# Fitting a nanobody to a glyoxalase-family protein

The surface this nanobody covers is a largely hydrophobic patch, where strands bearing methionines meet loops rich in proline and aromatic residues. It belongs to a glyoxalase/fosfomycin resistance/dioxygenase domain-containing protein from *Brevibacterium casei*. All structures and binding outcomes here are computed, with no measurements behind them.

Target sequence: MPVSPHVFISGGQCAAAFERYRDILGGDLTIALAKDAPPEARMPGAPEDSVMHAELDLGDSRIMGADDPTGTGDAMTGVALFYAAPDPEVAKRIFDVLAEGGEVQMPFAPTFWSAGFGACIDQFGVPWMIDTTQEPAPQ

Starting nanobody: QVQLVESGGGLVQAGGSLRLSCAASGFTIKNNVMYWYRQAPGKEREWVAAIVELFNLTEYADSVKGRFTISRDNAKNTVYLQMNSLKPEDTAVYYCYVYYDEEYWGQGTQVTVSA

Co-folded model of the target and the binder:
Amino acid sequence: MPVSPHVFISGGQCAAAFERYRDILGGDLTIALAKDAPPEARMPGAPEDSVMHAELDLGDSRIMGADDPTGTGDAMTGVALFYAAPDPEVAKRIFDVLAEGGEVQMPFAPTFWSAGFGACIDQFGVPWMIDTTQEPAPQ
Amino acid sequence: QVQLVESGGGLVQAGGSLRLSCAASGFTIKNNVMYWYRQAPGKEREWVAAIVELFNLTEYADSVKGRFTISRDNAKNTVYLQMNSLKPEDTAVYYCYVYYDEEYWGQGTQVTVSA
């Protein structure tokens, strides 16, 4: 089994985040809610629609997540989800949609190592790096 | 309006040093890859150095490694190129460059290294 990233989404927004990721990237989404667990296994006071586990299966990889159980909303730092699209036009569209409502860390552009690369934190606090598999133009 | 203005060029003896500046306006250099290029008479423009804050990364053309240092000052929105141990081969117009929403080039600053 390959290593898979797991993210905690604050503000009860894990379901919305993973539905958006499926809309952008495709794949098969599975969500398990708190109300689907036995009553004795649920955290006291957890909302019924709290996401205990989300999984977006992309075929050769997957992203997992849950609603943040702490409620602190701590920032994700020193990490990013990396995705490479086949050409810079596709990569730019994915980047622009992920960056909506979030923070652009590095605007999507050609660089000396990539035909198109950008970095952002999305509206759910998840950091992304979006790359292009097409080779960059010679420097 | 994105604008890049280079300064600090001049005439220097071989073995000497110069520090180039690129003052940027219309965007924030912090979030962008910033580049130095140069163009010698009769030659194509060539890459010299790049700085990437996100990765804390600097890269250099082989011909200048160990002699040139790119740096930045985010508060002044300015990129620098410290050029040491200059050679006559370093004689060129030096350009600051960024791809922000399209390509932007400065007007360039002349560096002339005499033997």

Numbering runs sequentially along each chain, without an antibody scheme.

At the start, the binder's Tyr35, Ala50, Val52 and Glu59 gather around target Phe112, and Tyr35 also hydrogen-bonds to its backbone. In CDR2, Leu54 meets target Met106, while Phe55 lies against target Trp113, Phe117 and Met129. In CDR1, Asn32 and Val33 touch target Pro107 and Trp113, respectively. Tyr99 of CDR3 covers target Ala109 and Pro110, and framework Tyr37 hydrogen-bonds to target Gln139.

Each mutant is built from and compared with the working design, the best one so far.

## 1. Val52Ile

If Val52Ile is introduced, the predicted verdict for binding is impairment. Val52 nestles among target Met106, Phe112 and Trp113, whereas the mutant cannot be placed reliably on the target. Isoleucine adds only one carbon, which suggests there is little spare room. Valine stays.

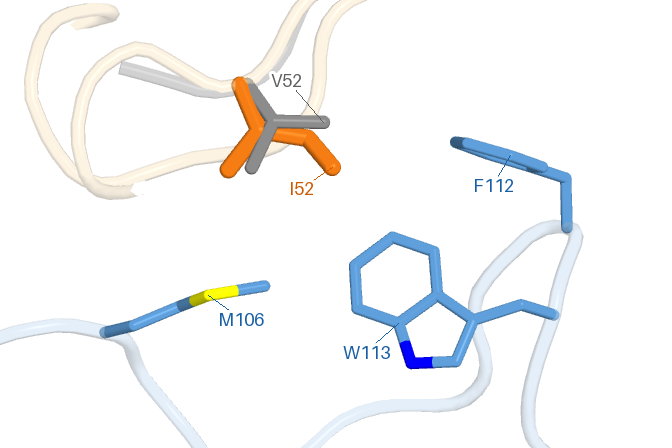
Val52Ile beside target Met106, Phe112 and Trp113, with the old side chain gray, the new one orange and target residues blue. Throughout, dashed lines are the polar contacts of just the one model drawn; the text goes by what most predictions agree on, which may be fewer bonds.

## 2. Leu57Tyr/Glu59Ile

In the model, Leu57Tyr/Glu59Ile renders the binder far less sticky toward the target. Beforehand, Leu57 grazes target Phe112 and Glu59 rests against it; afterward, no dependable binding arrangement emerges. A bulky ring at 57 or a branched, uncharged residue at 59 might disturb this edge of CDR2, but their effects cannot be separated. Neither is kept.

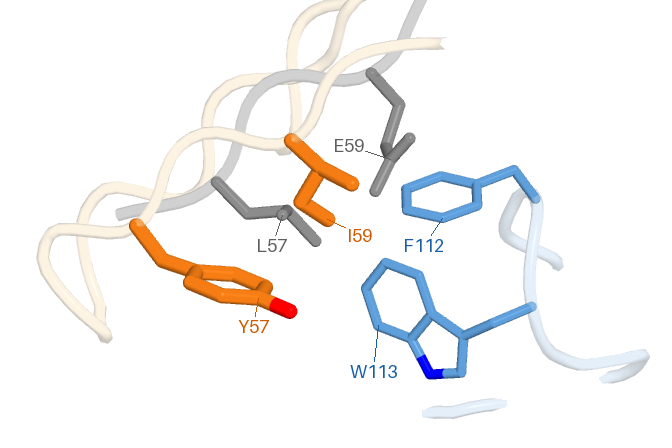
Leu57Tyr/Glu59Ile with target Phe112 and Trp113.

## 3. Leu54Trp

Against the target, the Leu54Trp form is predicted to perform worse than the working design. Leu54 leans on target Met106, and with tryptophan the binder's placement becomes uncertain. The fused rings may be too large or awkwardly shaped for this spot, so leucine remains.

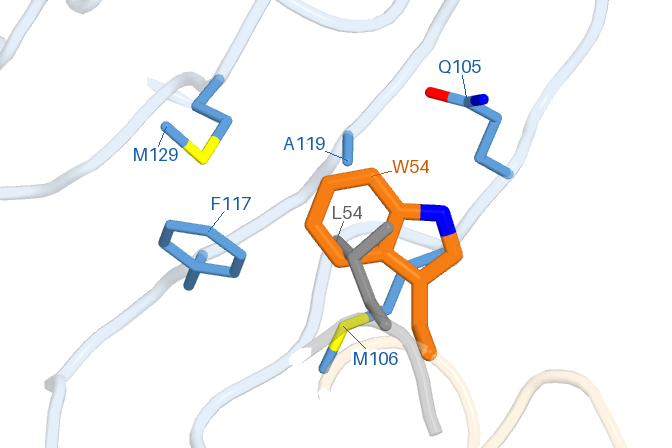
Leu54Trp with target Gln105, Met106, Phe117, Ala119 and Met129.

## 4. Asn31Ile

The Asn31Ile mutant looks like an improvement in the prediction. Asn31, in CDR1, only skims the target from Val104 to Pro107, while isoleucine settles against Gln105 and Pro107. A hydrocarbon probably suits the proline ring and glutamine's carbon stem better than a polar amide does. Asn31Ile joins the working design.

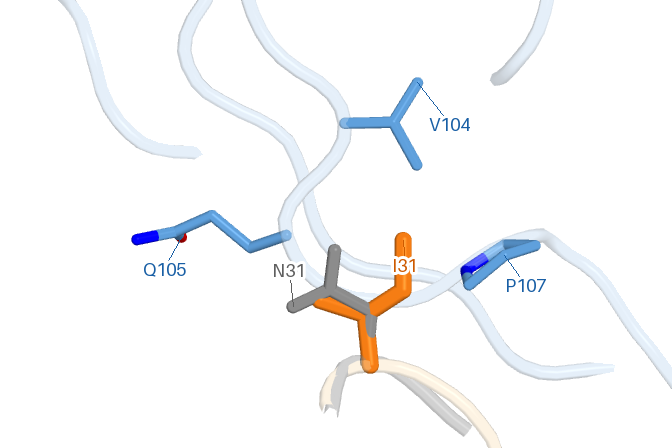
Asn31Ile with target Val104, Gln105 and Pro107.

## 5. Tyr99Ile

If Tyr99Ile is introduced, binding is expected to suffer. Tyr99 spans target Ala109 and Pro110, but isoleucine reaches only Pro110. The shorter, branched side chain seems unable to cover as much of the loop as a flat ring can. Tyrosine is retained.

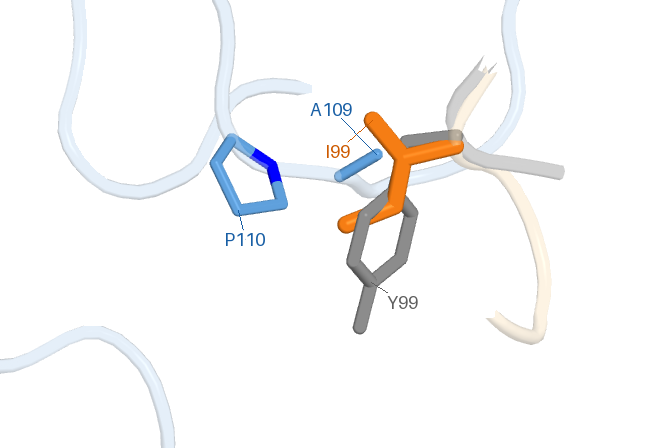
Tyr99Ile with target Ala109 and Pro110.

## 6. Val52Tyr

Val52Tyr leaves the modelled binder much less sticky. Valine's fit against target Met106, Phe112 and Trp113 gives way to a complex too uncertain to interpret. A large, rigid ring would plausibly crowd these neighbors, in keeping with the isoleucine result at this position. The change is dropped.

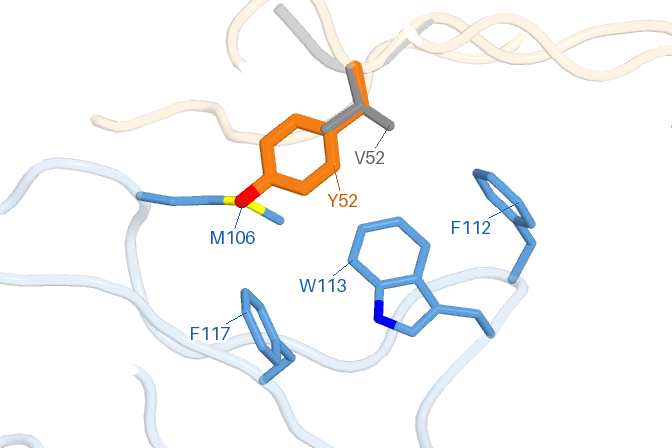
Val52Tyr laid onto the earlier design's pose, with target Met106, Phe112, Trp113 and Phe117.

## 7. Val52Met

The Val52Met form is computed to perform far worse than the working design. No convincing arrangement replaces valine's contacts with target Met106, Phe112 and Trp113. Even a flexible hydrophobic chain fares badly, so size is the likely common problem for isoleucine, tyrosine and methionine. Val52 remains.

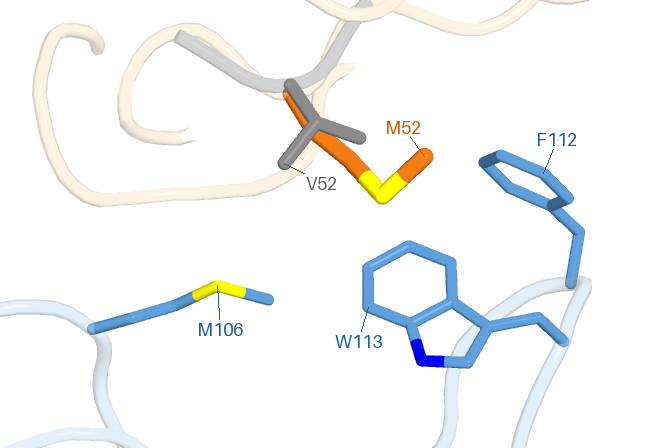
Val52Met laid onto the earlier design's pose, with target Met106, Phe112 and Trp113.

## 8. Tyr35Ile/Phe55Leu

Frankly, the Tyr35Ile/Phe55Leu mutant looks like a large step backward in predicted binding. Isoleucine has no hydroxyl to replace Tyr35's hydrogen bond to the backbone of target Phe112, and leucine offers less surface than Phe55 to target Trp113, Phe117 and Met129. Either loss could matter, but the changes come together and yield no trustworthy structure. Both rings stay.

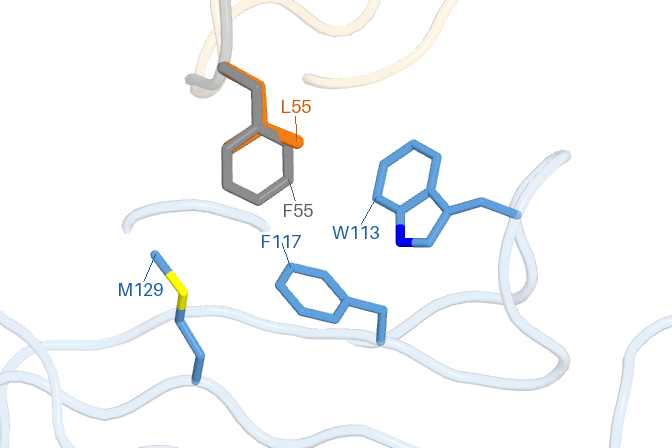
Phe55Leu laid onto the earlier design's pose, with target Trp113, Phe117 and Met129.

## 9. Tyr99Lys

With Tyr99Lys, the computed verdict is severe impairment. Tyrosine lies over target Ala109 and Pro110, whereas the lysine mutant finds no well-defined position. Those nonpolar residues offer nothing to compensate a charge, which may be why lysine costs more than isoleucine here. The working design keeps Tyr99.

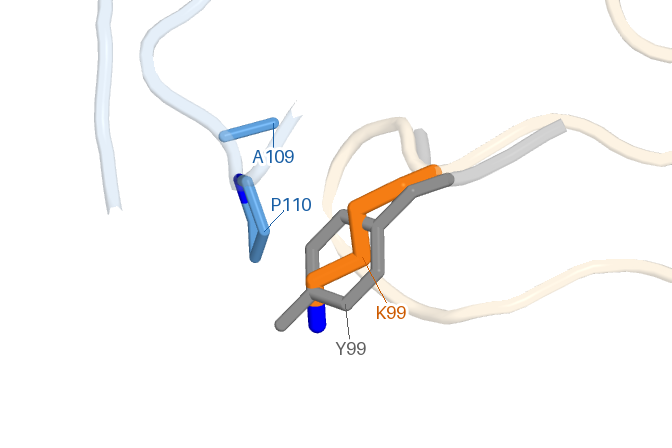
Tyr99Lys with target Ala109 and Pro110.

## 10. Asn32Tyr

Asn32Tyr is predicted to render the binder stickier. In the working design, Asn32 now only brushes target Pro107; tyrosine sits firmly against it, and binder Leu54 gains contact with target Gln105. Aromatic faces pair well with proline rings, a likely source of the benefit. Asn32Tyr is carried forward alongside Asn31Ile.

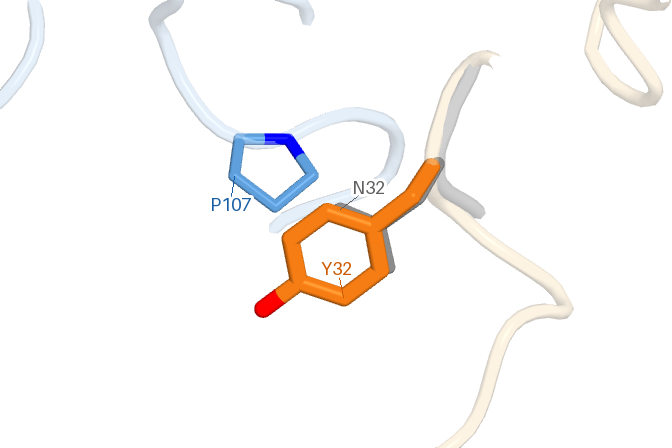
Asn32Tyr with target Pro107.

## 11. Leu54Phe/Tyr100Val

Against the target, the Leu54Phe/Tyr100Val form is expected to outperform the working design. Phe54 keeps leucine's contacts with target Gln105 and Met106 and extends to Ala119 and Met129, while binder Phe55 picks up target Met106. Position 100, in CDR3, makes no lasting contact as either residue.

A single ring at 54 may fill space over the strands that tryptophan fits poorly, although no mutant separates its effect from that of Tyr100Val. Both changes enter the working design.

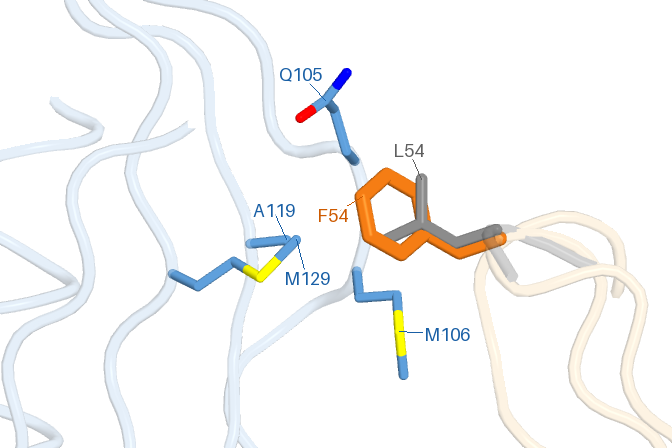
Leu54Phe with target Gln105, Met106, Ala119 and Met129.

## 12. Tyr32Glu

In the model, the Tyr32Glu mutant looks like a major setback. Glutamate gives up tyrosine's hold on target Pro107 and finds no stable partner. The binder also loses the contacts of Val33, Val52 and Phe55 with target Trp113, Phe112 and Met106, respectively, though Ile31 gains target Val104 and Trp47 gains target Phe112. A charge beside this nonpolar surface may unsettle the whole fit. Tyr32 stays.

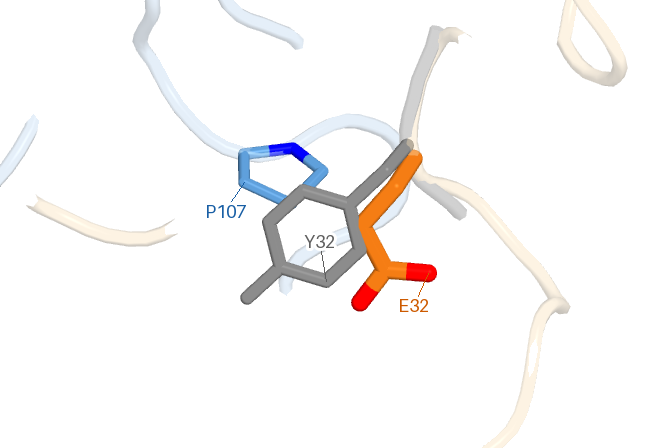
Tyr32Glu with target Pro107.

## 13. Ile31Leu

If Ile31Leu is introduced, predicted binding is essentially unchanged. Leucine holds on to target Pro107 but lets go of Gln105, and binder Phe55 loses target Met106. The contacts do not explain why these losses cost so little; perhaps a hydrophobic group against the proline is enough. The working design retains Ile31.

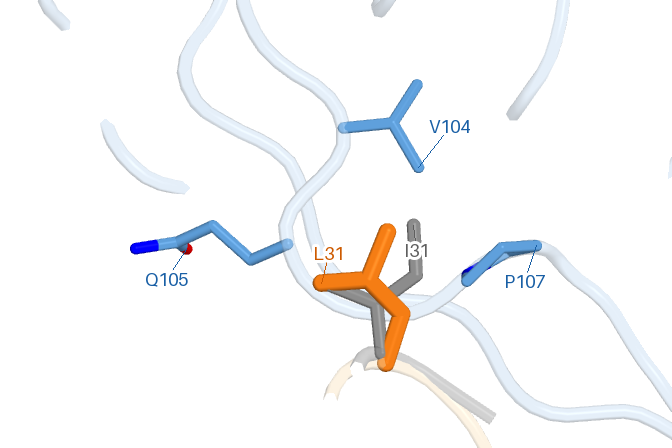
Ile31Leu with target Val104, Gln105 and Pro107.

## 14. Phe55Leu/Glu59Leu

Phe55Leu/Glu59Leu makes the binder far less sticky in the prediction. Leu55 keeps target Trp113 but loses Met106, Phe117 and Met129, and position 59 switches from target Phe112 to Trp113. Binder Ala50 and Val52 also part from Phe112, which binder Trp47 now meets. The missing ring is a plausible cause, but the change at 59 may contribute. Neither is adopted.

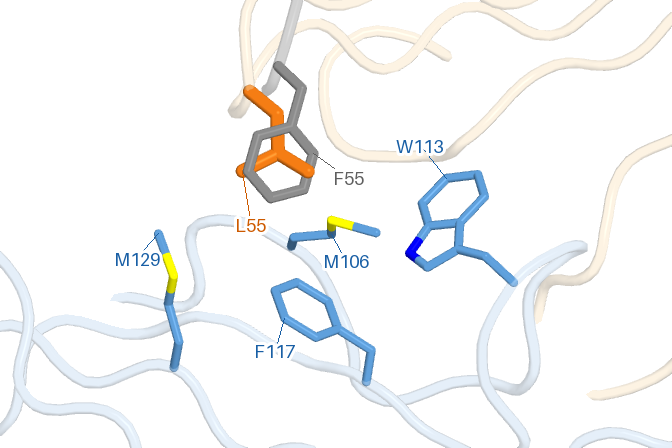
Phe55Leu with target Met106, Trp113, Phe117 and Met129.

## 15. Phe55His

The Phe55His form is predicted to fall far below the working design. Phenylalanine engages target Met106, Trp113, Phe117 and Met129, while histidine holds none of them consistently. Binder Phe54 reaches target Phe117 and Leu57 reaches target Trp113, but binder Val33 and Val52 lose Trp113, and Val52 also loses target Phe112. This single change suggests that a smaller, polar ring is a poor match for so oily a site. Phe55 is kept.

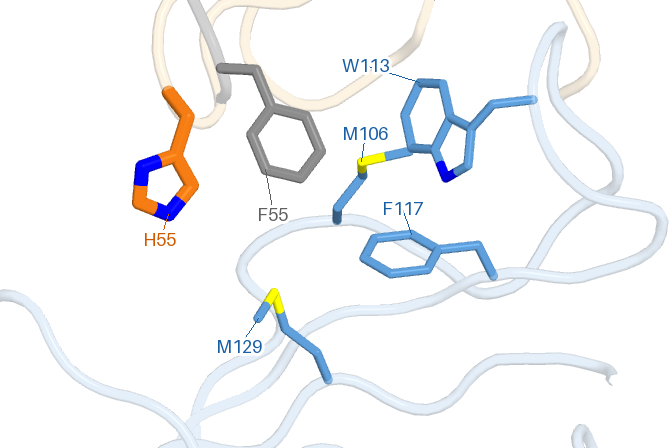
Phe55His with target Met106, Trp113, Phe117 and Met129.

## 16. Phe54Leu/Phe55Gly

The Phe54Leu/Phe55Gly mutant looks like a long step backward in computed binding. Leu54 retains target Met106 and Met129 but loses Gln105 and Ala119. Gly55, lacking a side chain, keeps none of phenylalanine's contacts, and binder Val52 loses target Phe112. Together the changes probably hollow out the hydrophobic center of the interface, and both are discarded.

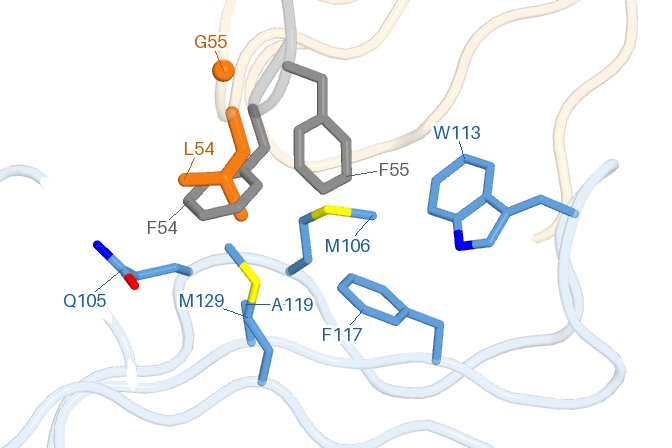
Phe54Leu/Phe55Gly with target Gln105, Met106, Trp113, Phe117, Ala119 and Met129.

## The resulting design

The best design overall carries Asn31Ile/Asn32Tyr/Leu54Phe/Tyr100Val. It is predicted to bind far better than the starting nanobody, and its interface is modelled with confidence.

Final sequence: QVQLVESGGGLVQAGGSLRLSCAASGFTIKIYVMYWYRQAPGKEREWVAAIVEFFNLTEYADSVKGRFTISRDNAKNTVYLQMNSLKPEDTAVYYCYVYVDEEYWGQGTQVTVSA

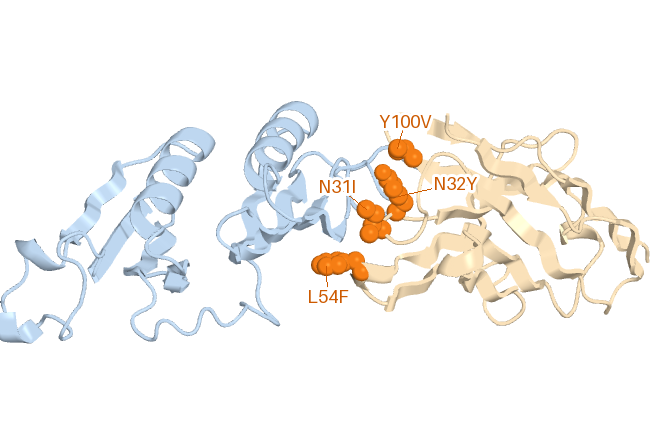
The whole final complex, with the target pale blue, the binder pale orange and side chains that differ from the start as orange spheres.

## What this target wants from a binder

The predictions favor hydrophobic side chains sized to each site. In CDR2, that means phenylalanine at 55, against target Met106, Trp113, Phe117 and Met129, and a compact valine at 52. Phenylalanine at 54 extends coverage across the strands, though its benefit is seen only together with Tyr100Val.

Around the target's prolines, they favor isoleucine or leucine at binder position 31 and tyrosine at 32 for Pro107, and tyrosine at 99 for Ala109 and Pro110. The favored design also keeps Val33, Tyr35, Ala50 and Glu59 around target Phe112, along with the hydrogen bonds from Tyr35 and Tyr37, although none of these residues is tested alone.

The predictions argue against enlarging binder position 52, using tryptophan at 54, replacing Phe55 with something smaller or more polar, and giving up the ring at 32 or 99, especially for a charged side chain.